Changes to a nanobody against a Hyphomicrobiales mobile element protein

The target was a mobile element protein from Hyphomicrobiales: MPNEPDSDLGGAAQDETAYLESLIREDFERCHPGETLEDLKRRASFSREDRGLLRDWMAIAVSRAAAERAKRSDFNSAA

The starting nanobody, numbered sequentially along its chain: EVQLVESGGGLVQPGGSLRLSCAASGFTIRSYMMSWVRQAPGKGLEWIGRIYFSGYTNYNPSLQSLVTISRDNSKNTLYLQMNSLRAEDTATYYCAREGDFNLELGYWGQGTTVTVSS

This is the structural model for those sequences.
């Protein structure tokens, strides 16, 4: 009997968001001294410009996460 | 090939204004983080400001009231507007395409020299 699919389908949204934020937090704080990513997230709910900035940073995070997943997939496939 | 060519520098009187241009080729400026940096004679590099993919800008706090960064994506050109210029603003001004938010890993132009003098 084939096993069921990997049980990690769709993990918690907060877990994925925390992971993505961890990939860019240090760089954000370096580029925006004295400000946290949480400060930006708050402003993004009130500011179209800050929402754009948050989107730019999260796009970087997603790209970094995708690169990490591709490395793991390539490694497994090569085996 | 990636190239950045700054222009618009020259001699300007104290209190004057100047707009520098940075013509980019070999890449699309909208797709990268772009910065302006300057170096006064005998001094280190001083970061002026950055423009993000979305057009969001942030600036060195000490220069924020004097400078504005903009771009024209149809001309693939970055701009630096400088106002109320003083002698201490005399420097070579560079545009840079940032590499992963690290200017050391980015591409730089040859610079354009601004001299503020009576």

All structures and binding outcomes were computed rather than measured.

1. The first candidate put phenylalanine in place of the nanobody's Tyr52 and leucine in place of Phe53, both in CDR2. Tyr52 hydrogen-bonded to target His32 and lay against Leu53 and Trp57, while Phe53 covered target Asp56 and Ile60. For this variant, predicted binding was far worse. No reliable pose emerged, possibly because the tyrosine's hydrogen bond was gone.

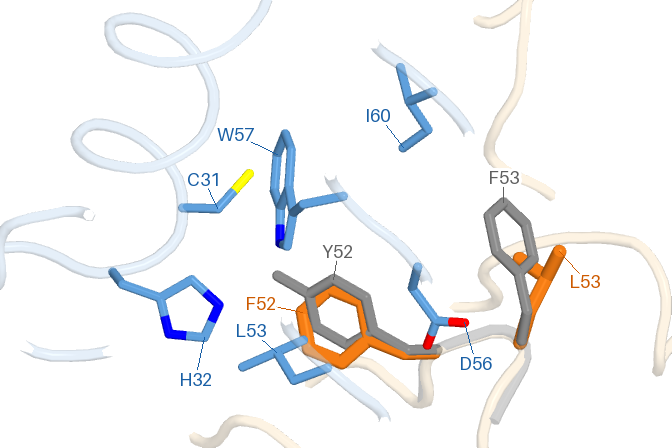
Phenylalanine and leucine in place of Tyr52 and Phe53, overlaid on the earlier pose, with old side chains gray, new ones orange and target residues, including His32 and Trp57, blue. The close-ups each come from a single predicted structure, whose polar contacts are dashed; the description keeps to bonds found in a majority of the models.

2. Next came methionine in place of Phe53, over target Asp56 and Ile60, and threonine in place of Asn102, a CDR3 residue without lasting contacts. When these entered the starting design, predicted binding improved, making this the current lead. Met53 kept only target Asp56, and Thr102 found no steady partner, so the contacts did not explain the gain.

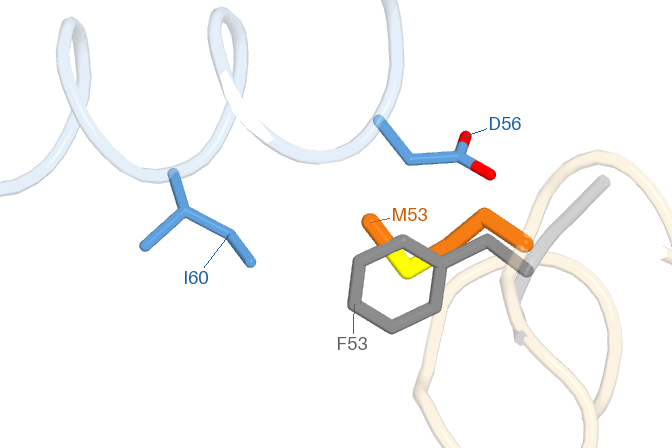
Methionine in place of Phe53, beside target Asp56 and Ile60.

3. Leucine went in place of CDR2's Arg50, which rested on target Cys31, and isoleucine in place of the unengaged Thr102. In the model, the pair appeared to leave the nanobody far worse at binding than the current lead. It could not be placed with confidence; perhaps leucine was too short to reach target Cys31.

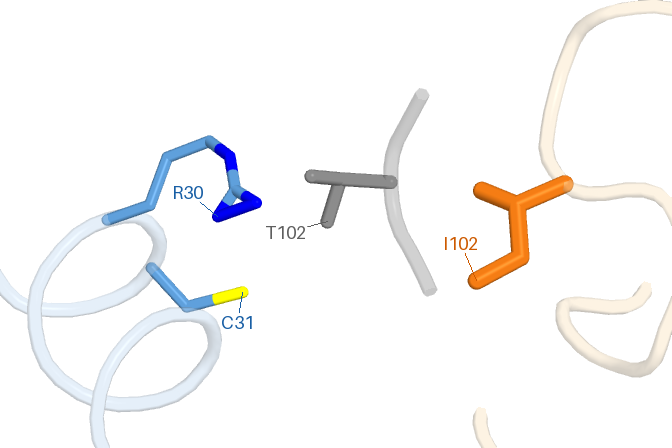
Isoleucine in place of Thr102, overlaid near target Arg30 and Cys31.

4. This candidate had aspartate in place of CDR2's Tyr56, which lay against target Glu49 and Leu53, and tyrosine in place of CDR3's Phe101, which touched target Ile60 and Arg64. Swapping these in gave a much weaker predicted binder, with no dependable pose. The aspartate probably cost aromatic packing while bringing a negative charge toward target Glu49.

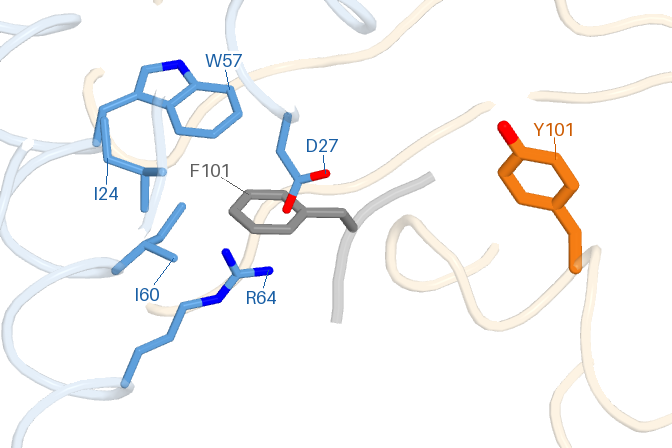
Tyrosine in place of Phe101, overlaid near target Trp57, Ile60 and Arg64.

5. Valine went in place of CDR1's Met33, which touched target Ile60, and histidine in place of CDR3's Asp100, originally salt-bridged to target Arg64 but now only grazing it. The changes appeared to impair modelled binding. The pose shifted: Val33 met target Leu53, His100 met target Ile60, and the nanobody's Asn58 lost its hydrogen bond to the backbone of target Cys31. That loss may have outweighed the new packing.

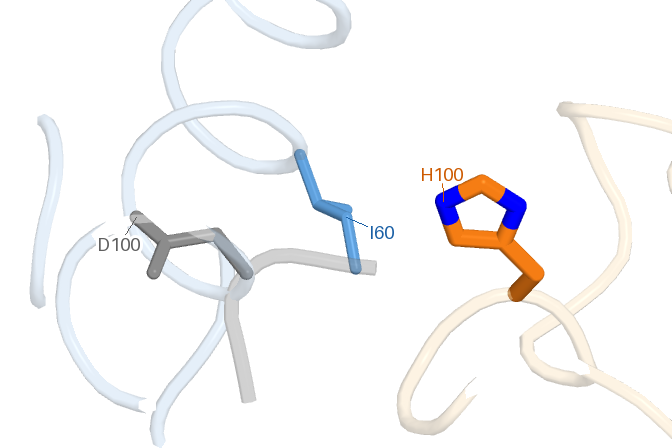
Histidine in place of Asp100 beside target Ile60, with the old nanobody overlaid on the new pose.

6. Next were phenylalanine in place of Asp100, which grazed target Arg64, and tyrosine in place of Phe101, which touched target Ile60 and Arg64. With these, the modelled complex seemed more tightly bound, and the candidate became the current lead. Phe100 lay against target Ile60 and Ser63, Tyr101 against target Arg64 and Ala67, and both made backbone hydrogen bonds with that arginine. Fuller coverage of this helix probably helped. Tyrosine's acceptance here also pointed toward the aspartate as candidate 4's problem.

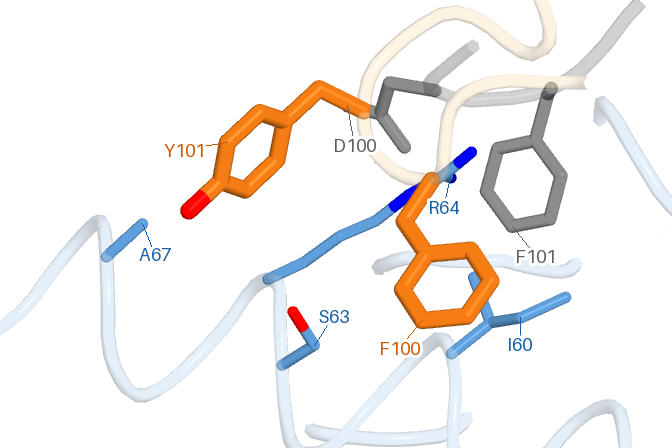
Phenylalanine and tyrosine in place of Asp100 and Phe101, in the new pose beside target Ile60, Ser63, Arg64 and Ala67.

7. Methionine went in place of both Arg50 and Ser54. Arg50 touched target Cys31, while Ser54 sat against target Gly52 and hydrogen-bonded to Asp56 through both backbone and side chain. For this variant, the predicted interface was far weaker, with no trustworthy pose. Methionine could not replace serine's hydroxyl and may have crowded the helix at target Gly52.

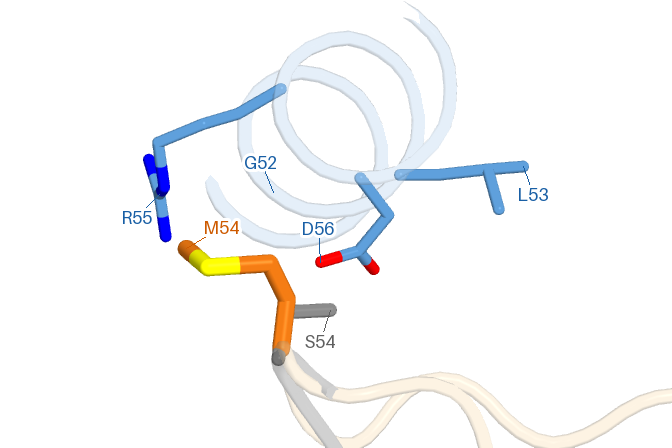
Methionine in place of Ser54, overlaid near target Gly52 and Asp56.

8. This candidate carried isoleucine in place of Tyr52 and arginine in place of Ser54. Tyr52 now hydrogen-bonded to target His32 and Trp57 and also touched Leu53 and Asp56; Ser54 held target Gly52 and Asp56. When both changes entered the current lead, predicted binding declined sharply. No convincing pose remained, plausibly because both hydroxyls were lost and arginine was too bulky for serine's site.

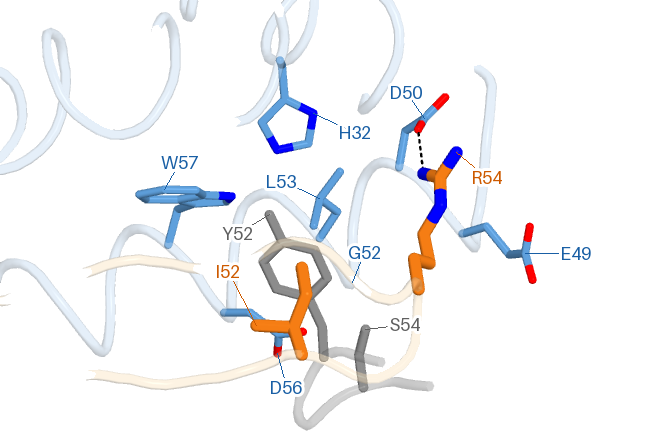
Isoleucine and arginine in place of Tyr52 and Ser54, with target His32, Gly52, Asp56 and Trp57.

9. Phenylalanine went in place of Tyr52, the partner of target His32 and Trp57, and tryptophan in place of CDR3's Leu103, which touched target Asp27 and Trp57. In the model, these left the nanobody much poorer at binding, its position unresolved. As in candidate 1, the missing hydroxyl was a suspect, although tryptophan's bulk could also have contributed.

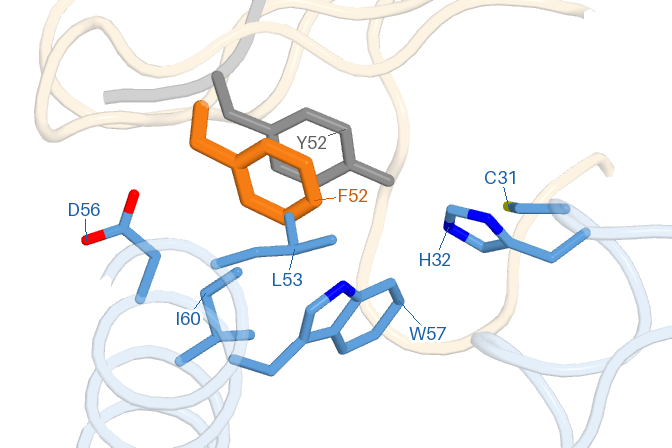
Phenylalanine in place of Tyr52, with target His32, Leu53, Asp56 and Trp57.

10. Leucine went in place of Tyr101, which lay against target Arg64 and Ala67, and methionine in place of Leu103, against target Asp27 and Trp57. Swapping these in produced a stronger predicted binder, which became the current lead. Leu101 kept the packing and backbone hydrogen bond with target Arg64 but lost Ala67, and Met103 retained both neighbours. Flexible methionine may have fitted better, but the contacts alone offered no explanation.

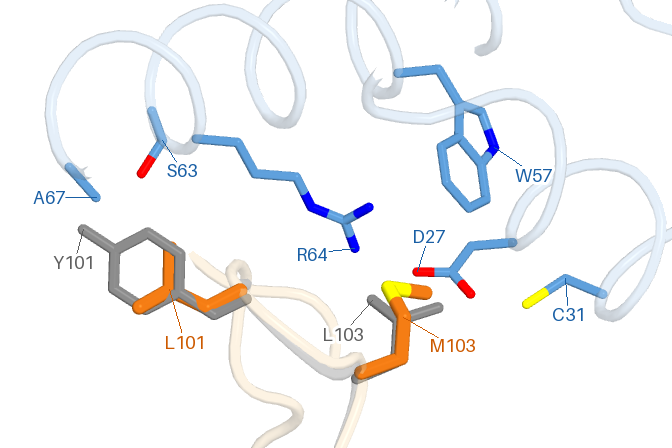
Leucine and methionine in place of Tyr101 and Leu103, with target Asp27, Trp57, Arg64 and Ala67.

11. Alanine went in place of Tyr56, which covered target Glu49 and Leu53, and methionine in place of Asn58, which touched target His32 and hydrogen-bonded to the Cys31 backbone. The changes appeared to impair computed binding severely. No reliable pose was found, probably reflecting the loss of the ring's packing, the amide's hydrogen bond, or both.

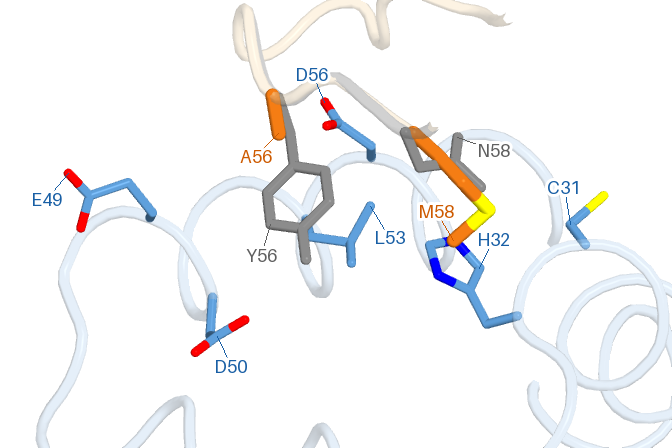
Alanine and methionine in place of Tyr56 and Asn58, overlaid near target Cys31, His32, Glu49 and Leu53.

12. Next came lysine in place of Arg50, beside target Cys31, and aspartate in place of Tyr56, beside target Glu49 and Leu53. With these, the modelled complex seemed far more loosely bound and had no settled arrangement. Lysine preserved the positive charge, so suspicion again fell on aspartate near a target glutamate, though lysine was not cleared.

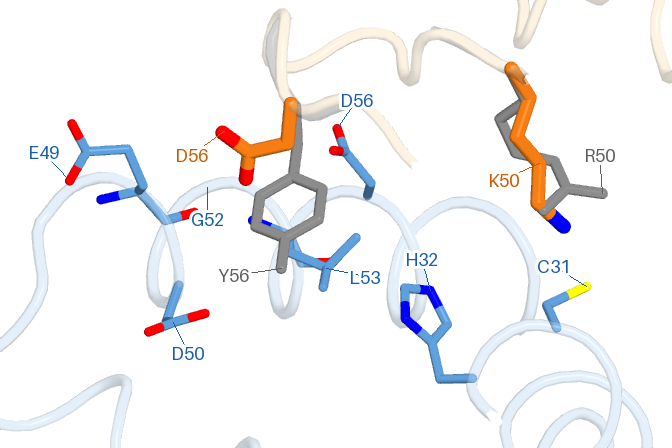
Lysine and aspartate in place of Arg50 and Tyr56, overlaid near target Cys31, Glu49 and Leu53.

13. Valine went in place of Met33, which touched target Ile60, and leucine in place of CDR3's Glu98, which had no lasting target contact. For this variant, predicted binding was far worse and the pose uncertain. Valine may have lacked methionine's reach, and Glu98 may have supported the loop's shape.

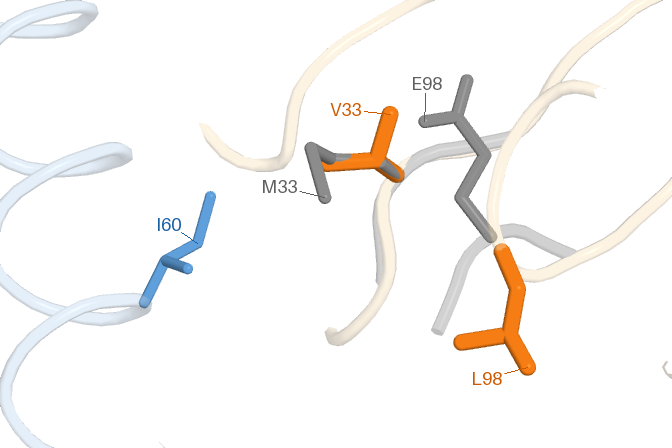
Valine and leucine in place of Met33 and Glu98, overlaid near target Ile60.

14. This candidate had serine in place of Gly99 and proline in place of Leu105, both CDR3 residues without steady target contacts. When they entered the current lead, predicted binding fell steeply. The nanobody adopted a different pose, with Ser99 just brushing target Cys31 and His32, and Pro105 brushing target Arg30. Losing glycine and gaining proline both restrict a backbone, so the loop may have been reshaped.

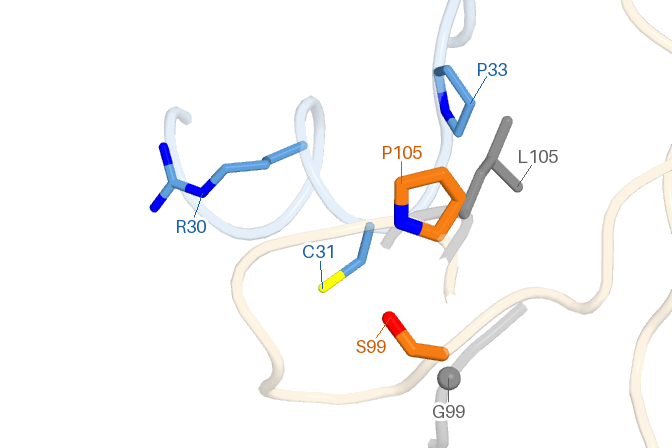
Serine and proline in place of Gly99 and Leu105, in the new pose near target Arg30, Cys31 and Pro33.

15. Leucine went in place of both Met53, on target Asp56, and Met103, on target Asp27 and Trp57. In the model, the nanobody appeared far worse at binding and could not be positioned reliably. Earlier leads had tolerated Leu103, so the likelier cause was branched leucine at nanobody position 53, also present in candidate 1.

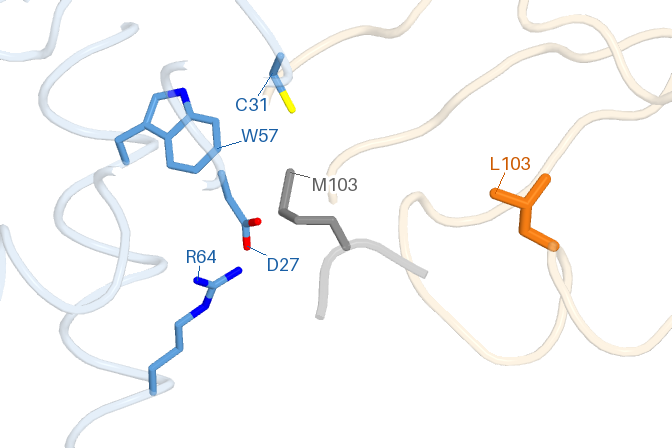
Leucine in place of Met103, overlaid near target Asp27 and Trp57.

16. Valine went in place of Met33, beside target Ile60, and proline in place of Leu105, which had no steady partner. Swapping these in left a much weaker predicted binder without a credible pose. Each change had accompanied earlier losses, so reduced reach, a distorted CDR3 or both may have been responsible.

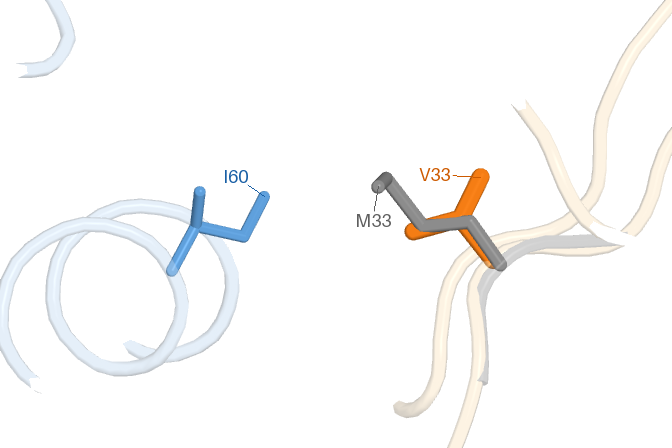
Valine in place of Met33, overlaid near target Ile60.

The best design was candidate 10, which carried Met53, Phe100, Leu101, Thr102 and Met103. It had a confidently modelled interface and was predicted to bind far better than the start: EVQLVESGGGLVQPGGSLRLSCAASGFTIRSYMMSWVRQAPGKGLEWIGRIYMSGYTNYNPSLQSLVTISRDNSKNTLYLQMNSLRAEDTATYYCAREGFLTMELGYWGQGTTVTVSS

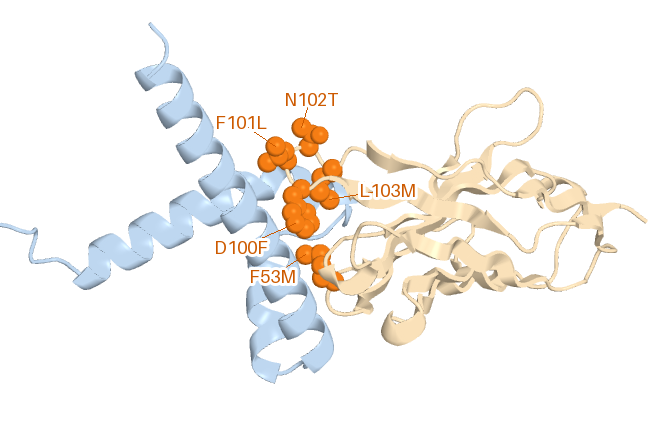
The final complex, with the target pale blue, the nanobody pale orange and side chains that differ from the start as orange spheres.

Because changes always came in pairs, individual preferences remained inferences. In CDR2, the predictions favored keeping Tyr52 for hydrogen bonds to target His32 and Trp57, small, polar Ser54 against target Gly52 and Asp56, aromatic Tyr56 over target Glu49 and Leu53, and Arg50 and Asn58 beside target Cys31.

Around that core, they favored hydrophobic side chains on the target's helices: Met33 and Phe100 on target Ile60, Met53 on target Asp56, Leu101 along target Arg64, and Met103 against target Asp27 and Trp57. Backbone hydrogen bonds held that arginine without needing an acidic residue at position 100. The predictions disfavored nanobodies that lost the hydroxyl at 52, enlarged 54, put aspartate or alanine at 56, carried valine at 33 or leucine at 53, or restricted the CDR3 backbone, even at positions with no steady target contact.